Side-chain changes in an antibody Fv against OsmC

The site on osmotically inducible protein OsmC, from the Bacteroidota/Chlorobiota group, posed a problem of mixed chemistry. Its helices and adjoining loops set nonpolar side chains among charged ones, so a binder had to cover the former while leaving the latter access to water or a polar partner. All structures and binding outcomes described here came from computation, not measurement.

Target sequence: MGNGEAFSPTDLFATSLGICGITTIAIKMKDMDINFDNTAVRVEKHMTTDLPRKVAKVIVEYTFAQRINELYRDTIRKIAESCPVALSISPEVEKVYIYNFPDQLPLRFDFEIISPLSASTFI

Starting Fv: VH: QVQLVQSGAEVKKPGSSVKVSCKASGGTSDPYQISWVRQAPGQGLEWMGGINHGVDKANYAQKFQGRVTITADESTSTAYMELSSLRSEDTAVYYCARQSLIFGPDGSLRPGGSVIWGQGTTVTVSS VL: QSALTQPASVSASPGQSITISCTGTSSDIGGYDRVSWYQQHPGKAPKLLIFDVNQRPSGVSHRFSGSKSGNTASLTISGLQAEDEADYYCASYLGRGRWVFGTGTKVTVL

The two are predicted to dock like this:
């Protein structure tokens, strides 16, 4: 609704690529007990600048709602990029995938999370 | 070879809780599931729950939902099972077991042919 | 979920073959090809004999074989030996990382 009341056919084409990827991940990894619900999917459609007019590039950006261990990330990317829609569209369409894997655990530099101004002394 | 070493035997009163540890000795980087399985005296094996390596959420058998908590500490290669509101029926040997997981051609994970069991931890609940 | 049903006991003489059944539903054995079999001697932890219905881990005797038809899995022990006297459990995948064991079968070698 916010992006217009009528989606063009090429908007549906681009959206289908994005939705296919996350849906295929959820299906194939259903036994992993990783929650893919609330994954944000952002899709950008870029048309050709010259004739003939067609979809030149689709950018698909996934932002996962939970931490996903590094061990599983390559498999997630492989599944999304080989989903049925990705395999079915013309190879002339450039597909660009962006994956945002949040890190919910503290890193080794825990002292970054210490704020501050209370930097009383040290040492 | 990886071994699983569990914490020692426990004697508990009804209504209390017990937390059993399961530490892998030796390194591992392969995908696996840690399961907790108990066996009451003279009884069969009973799957309680499990947790996949690198995943924060555990899975539980319906019977234990709400009483069992399974966690893992990747930095120490240790899994934990905590069972609360203990009853005499919870008297059993509690095992941890690690089963390898293999990525299939379709990207799914499936059990592999390697299962390693801990030595078992006897928990006795008596009044 | 209910435990998978196994016969309580099976006995046979050395050299004979036995088959242990493990019966579940379409939600477990019938729905997945992920059935395991474990051997347990008294006082010891279980040992994996079969995984994925019919796959034998390295080091397990070829005398152990598994099969499945519909909602029933079977473990066959051929050439029964004294050391095969133990308890045997099937386990089936339930989906979403969950498992269930069978009720167990005591094998006695006569």
């Amino acid at each position: 609704m916010g992006n217009g009341e009528a989606f063009s056919p090429t908007d549906l084409f681009a959206t289908s690529l994005g939705i296919c990827g996350i849906t295929t991940i959820a299906i194939k990894m259903k036994d992993m007990d990783i929650n893919f619900d609330n994954t944000a999917v952002r899709v950008e459609k870029h048309m050709t600048t010259d004739l003939p007019r067609k979809v030149a590039k689709v950018i698909v950006e996934y932002t996962f709602a939970q931490r996903i261990n590094e061990l599983y990330r390559d498999t997630i990317r492989k599944i999304a990029e080989s989903c049925p829609v990705a395999l079915s569209i013309s190879p002339e369409v450039e597909k660009v995938y962006i994956y945002n894997f949040p890190d919910q655990l503290p890193l080794r530099f825990d002292f970054e999370i210490i704020s501050p101004l209370s930097a009383s002394t040290f040492i | 070879q990886v071994q699983l070493v569990q914490s020692g035997a426990e004697v508990k009163k009804p209504g209390s809780s017990v937390k059993v540890s399961c530490k892998a000795s030796g390194g591992t980087s392969d995908p696996y599931q840690i399961s907790w399985v108990r066996q009451a005296p003279g009884q069969g094996l009973e799957w309680m729950g499990g947790i996949n390596h690198g995943v924060d959420k555990a899975n539980y058998a319906q019977k234990f939902q709400g009483r069992v908590t399974i966690t893992a500490d990747e930095s120490t290669s240790t899994a934990y099972m905590e069972l609360s509101s203990l009853r005499s029926e919870d008297t059993a040997v509690y095992y941890c077991a690690r089963q390898s997981l293999i990525f299939g051609p379709d990207g799914s994970l499936r059990p592999g042919g390697s299962v390693i069991w801990g030595q078992g931890t006897t928990v006795t609940v008596s009044s | 979920q209910s435990a998978l049903t196994q016969p309580a006991s099976v006995s046979a003489s050395p050299g004979q073959s036995i088959t242990i059944s493990c019966t579940g539903t379409s939600s477990d054995i019938g729905g997945y090809d992920r059935v395991s079999w474990y051997q347990q001697h008294p006082g010891k932890a279980p040992k994996l004999l079969i995984f994925d219905v019919n796959q034998r881990p390295s080091g397990v005797s070829h005398r152990f074989s598994g099969s499945k038809s519909g909602n029933t899995a079977s473990l066959t022990i051929s050439g029964l030996q004294a050391e095969d006297e133990a308890d045997y459990y099937c386990a089936s995948y339930l989906g979403r990382g969950r498992w269930v064991f069978g009720t167990g079968t005591k094998v006695t070698v006569l």

Residues are numbered sequentially along each chain. Binder residues are marked heavy or light, and unmarked residues belong to the target.

In the starting model, heavy CDR-H2 lay against M32, D33, I34, L71 and Y72, while heavy CDR-H3 reached M32, Y72 and T75. Light R34, light Y93 and light R96 converged on D31, and heavy E74 in the framework formed a salt bridge with R67. Each candidate was built from, and compared with, the best design so far, called the incumbent.

Candidate 1. The change was heavy F103D in CDR-H3, where the phenylalanine had rested against T75. Introducing it was predicted to weaken binding. No reliable bound structure emerged, so new contacts could not be assigned. A small, charged side chain was probably a poor replacement for a ring covering the helix surface.

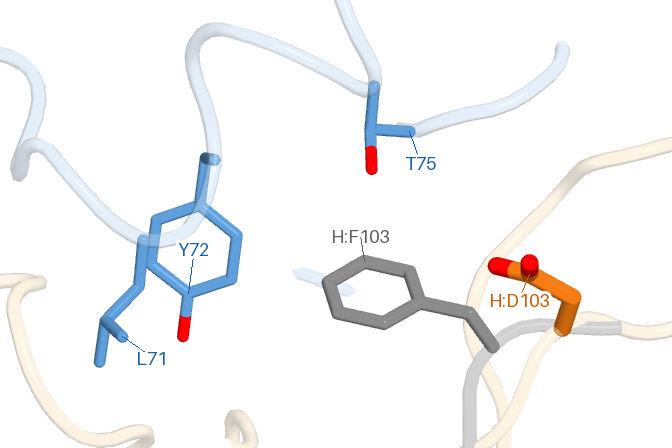
Heavy F103D is shown with target L71, Y72 and T75, with the old side chain gray, the new one orange and target residues blue, as in all the close-ups. The close-ups each come from a single predicted structure, whose polar contacts are dashed; the description keeps to bonds found in a majority of the models.

Candidate 2. Heavy P31Y in CDR-H1 was paired with light R34M in CDR-L1. The proline had grazed L71, and the arginine had formed a salt bridge with D31. The computed outcome was a loss of binding, and the model again settled on no dependable arrangement. Removing the charge pair or reshaping the heavy loop could each have been responsible.

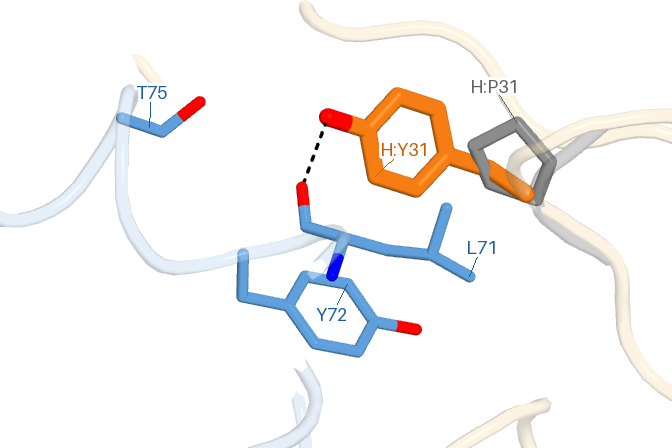
Heavy P31Y is shown with target L71, Y72 and T75.

Candidate 3. Heavy H53W replaced a CDR-H2 histidine that lay against L71 and made a backbone hydrogen bond to Y72. This candidate was predicted to bind more strongly and became the incumbent. Tryptophan kept both interactions. Its broader, less polar ring system probably covered the leucine more effectively.

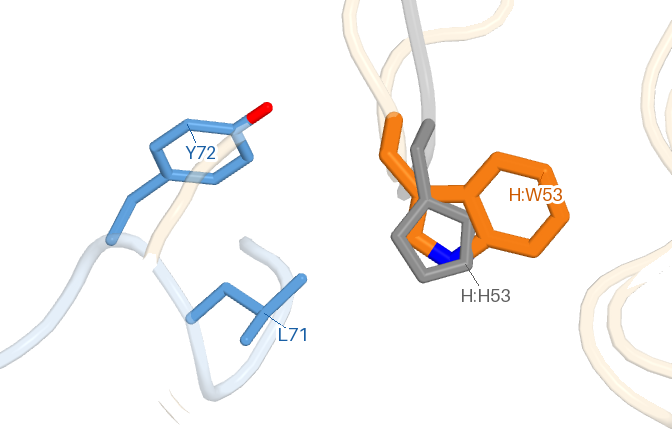
Heavy H53W is shown with target L71 and Y72.

Candidate 4. Heavy F103H altered a phenylalanine that now contacted both T75 and I79. With this change, the Fv was expected to bind about as tightly, and the incumbent stayed. Histidine retained T75 but not I79. Elsewhere, heavy S108 met K28, heavy L109 met Y72, and light R96 formed a salt bridge with D33. These gains may have offset the smaller ring's reduced coverage.

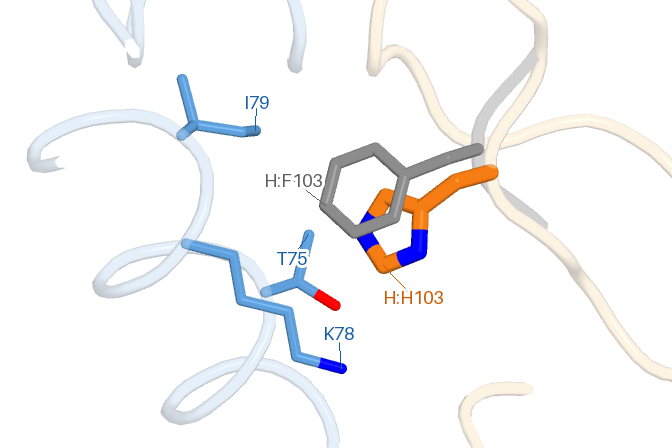
Heavy F103H is shown with target T75, K78 and I79.

Candidate 5. Light G97E added a side chain in CDR-L3, where glycine had only brushed D31. The predicted verdict was neutral, so the change was not kept. The glutamate lay near the similarly charged D33, and light R34 came close to K30, another like-charge pairing. Light Y93 lost its hold on D31, while light R96 gained packing and a backbone-to-backbone hydrogen bond there. The rearrangement seemed to trade contacts without net benefit.

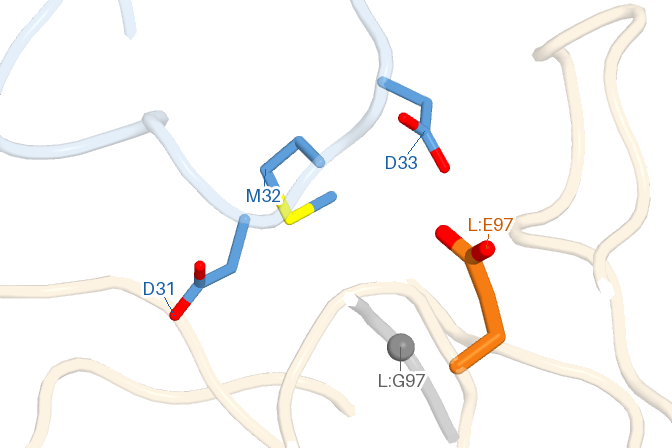
Light G97E is shown with target D31, M32 and D33, with the old binder superimposed on the new pose.

Candidate 6. Heavy D106L replaced a CDR-H3 aspartate that had no persistent contact with the target. According to the model, it likely diminished binding, and it was dropped. Leucine found no steady partner either, so the contacts did not explain the loss. An effect on loop shape was one possibility.

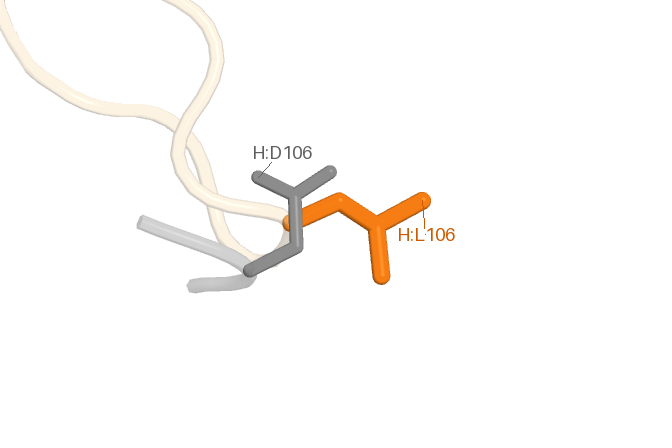
Heavy D106L is shown with no target residue near enough to be drawn.

Candidate 7. Heavy D30E lengthened a CDR-H1 side chain that had made only glancing contact with L71. The extension was predicted to make little difference and was not retained. Glutamate touched L71 just as lightly, consistent with a peripheral position where the same charge on a longer stalk gained nothing.

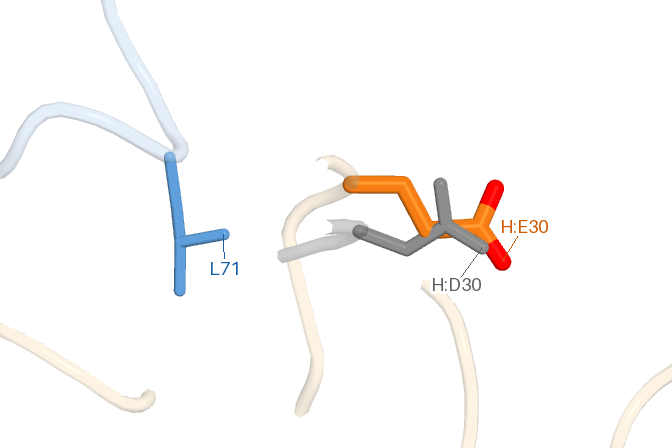
Heavy D30E is shown with target L71.

Candidate 8. Heavy V55F enlarged a CDR-H2 valine nestled against D33, I34 and Y72. The modelled result was weaker binding, and valine was kept. Phenylalanine contacted M32, I34 and Y72, and heavy Y32 gained a backbone hydrogen bond to Y72. However, the salt bridge from heavy K57 to D33 and the hydrogen bond from light Y93 to D31 disappeared. The ring had probably displaced these polar partners in making room for itself.

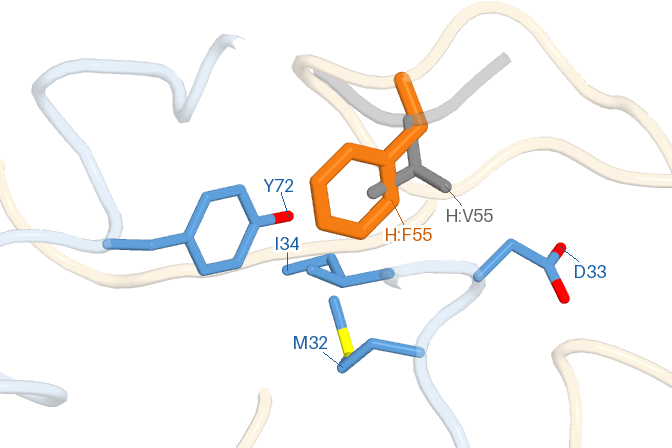
Heavy V55F is shown with target M32, D33, I34 and Y72.

Candidate 9. Heavy F103L and heavy G107Y were introduced together in CDR-H3. The phenylalanine had covered T75 and I79, while the glycine had scarcely reached K28. The pair was predicted to bind more strongly than the incumbent and replaced it. Leucine contacted T75, K78 and I79, and tyrosine lay against S82. Heavy L109 also gained Y72, and light R96 formed a salt bridge with D33. Wider coverage of the helix was a plausible cause, although neither change could be credited alone.

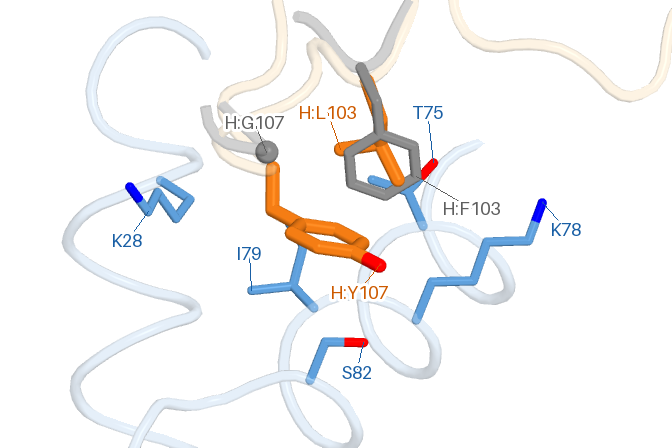
Heavy F103L and heavy G107Y are shown with target K28, T75, K78, I79 and S82.

Candidate 10. Light R96Y replaced a CDR-L3 arginine that made a backbone hydrogen bond to D31 and a salt bridge with D33. With tyrosine there, binding was expected to be about equally tight, and the incumbent stood. The ring lay against K30 and D31, and this packing apparently compensated for the lost polar interactions.

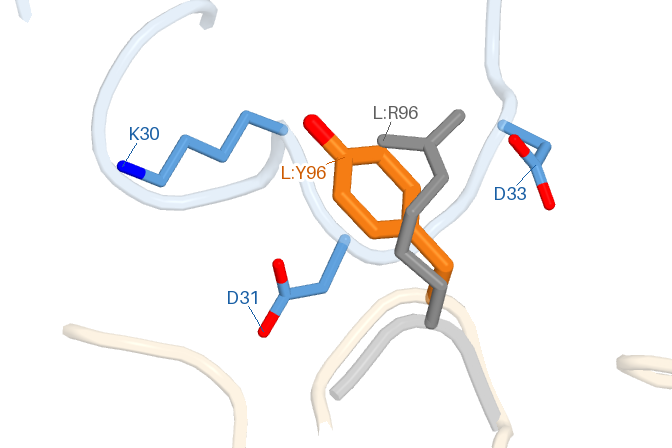
Light R96Y is shown with target K30, D31 and D33.

Candidate 11. Heavy N52F in CDR-H2 was combined with light R96Y. The asparagine had touched M32 and hydrogen-bonded to the backbone of D31, while the arginine had engaged D31 and D33 as before. The computed verdict was favorable, and both changes passed into the new incumbent. Phenylalanine lay against M32, and tyrosine contacted K30 and D31 while keeping the backbone hydrogen bond to D31. Heavy L101 lost M32, and heavy L109 lost a backbone hydrogen bond with K28. Because light R96Y alone had been neutral, the gain probably arose from heavy N52F, alone or in concert with it. An aromatic face suits the flexible, nonpolar side chain of methionine.

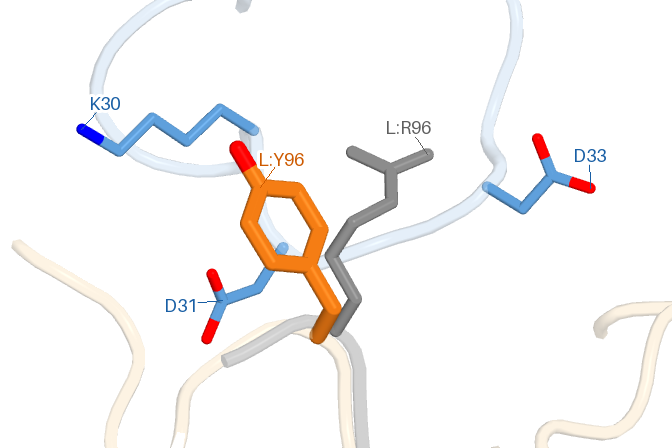
Light R96Y is shown with target K30, D31 and D33.

Candidate 12. Heavy W53K replaced the tryptophan that covered L71 and made a backbone hydrogen bond to Y72. The model indicated that this greatly diminished binding, so tryptophan stayed. Lysine preserved both interactions, but heavy Y32 lost L71, heavy V55 lost I34, and heavy L103 lost T75. Together with the earlier histidine, this suggested that a broad, uncharged ring suited the site best and helped seat the surrounding loops.

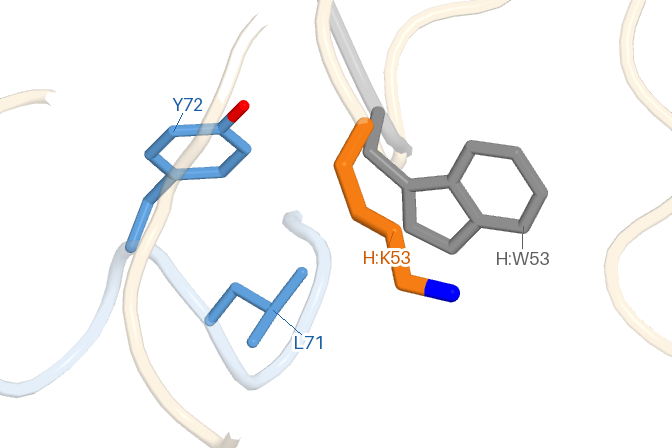
Heavy W53K is shown with target L71 and Y72.

Candidate 13. Heavy Y107Q exchanged the tyrosine lying against S82. Making this change was predicted to leave binding much the same, and the incumbent was retained. Glutamine contacted K28 and hydrogen-bonded to S82. The position evidently did not require a ring, perhaps because polar contact served equally well beside serine.

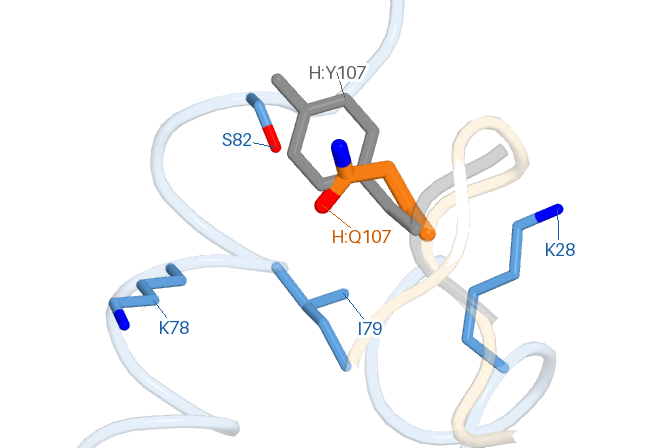
Heavy Y107Q is shown with target K28, K78, I79 and S82.

Candidate 14. Heavy G54F in CDR-H2 was combined with heavy L101F in CDR-H3. The glycine had lightly touched N69, and the leucine had skimmed M32. The predicted outcome was a large loss, and neither change was kept. Heavy F54 reached N69 and L71, and heavy F101 met M32, but heavy V55 lost I34 and light Y96 lost its packing against D31. Crowding or the loss of glycine's backbone freedom may have shifted the fit, though the two changes could not be separated.

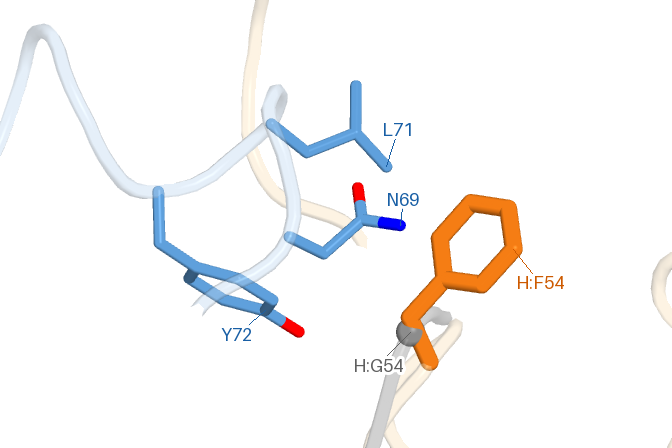
Heavy G54F is shown with target N69, L71 and Y72.

Candidate 15. Heavy S108R replaced a CDR-H3 serine at the fringe of K28. This candidate was computed to bind more strongly and became the incumbent. Arginine hydrogen-bonded to the backbone of I27 and lay along K28. Heavy Y107 also gained K28 and heavy E74 formed a salt bridge with R67, while heavy L103 lost T75. The new interactions apparently outweighed any repulsion from K28 and K30, perhaps because charges at a protein surface can remain hydrated.

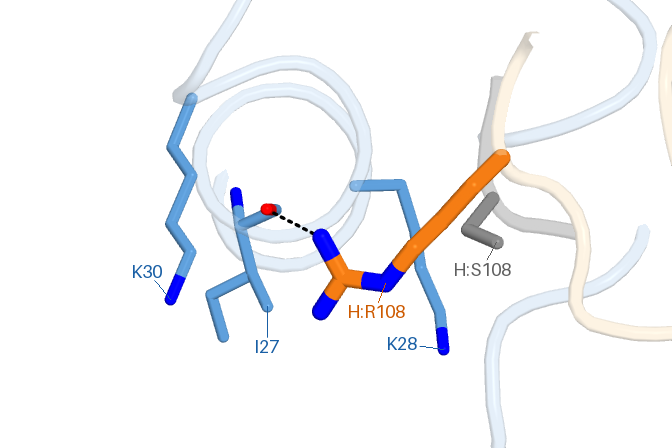
Heavy S108R is shown with target I27, K28 and K30.

The best design overall was candidate 15, which carried heavy N52F, H53W, F103L, G107Y and S108R together with light R96Y. It was predicted to bind far better than the starting Fv, and its interface was modelled with confidence.

Final Fv: VH: QVQLVQSGAEVKKPGSSVKVSCKASGGTSDPYQISWVRQAPGQGLEWMGGIFWGVDKANYAQKFQGRVTITADESTSTAYMELSSLRSEDTAVYYCARQSLILGPDYRLRPGGSVIWGQGTTVTVSS VL: QSALTQPASVSASPGQSITISCTGTSSDIGGYDRVSWYQQHPGKAPKLLIFDVNQRPSGVSHRFSGSKSGNTASLTISGLQAEDEADYYCASYLGYGRWVFGTGTKVTVL

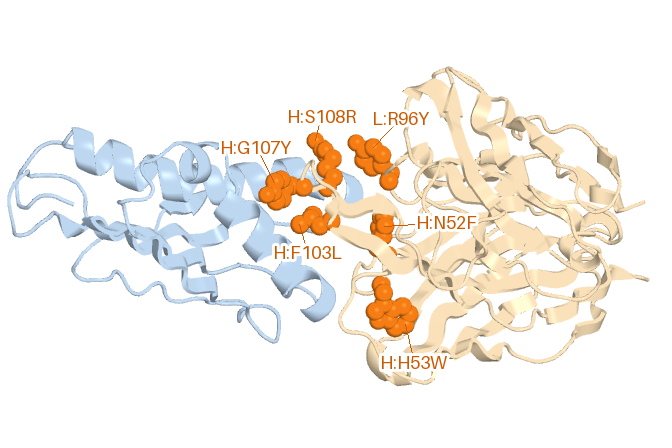
The whole final complex is shown with the target pale blue, the binder pale orange and the side chains that differ from the start as orange spheres.

Taken together, the predictions favored nonpolar coverage of M32, I34, L71 and Y72. This came from phenylalanine at heavy 52, tryptophan at heavy 53, a compact valine at heavy 55 and leucine at heavy 109. Further along the interface, the models favored an uncharged side chain at heavy 103 near K78 and I79, either tyrosine or glutamine at heavy 107 beside S82, and arginine at heavy 108 reaching the I27 backbone. Light 96 accepted arginine or tyrosine beside D31, and heavy E74 supplied an acidic partner for R67.

The predictions disfavored lysine at heavy 53, aspartate at heavy 103, phenylalanine at heavy 55 and leucine at heavy 106. They also disfavored pairing heavy P31Y with light R34M, or heavy G54F with heavy L101F. Added bulk was favored only where the surrounding interface could accommodate it.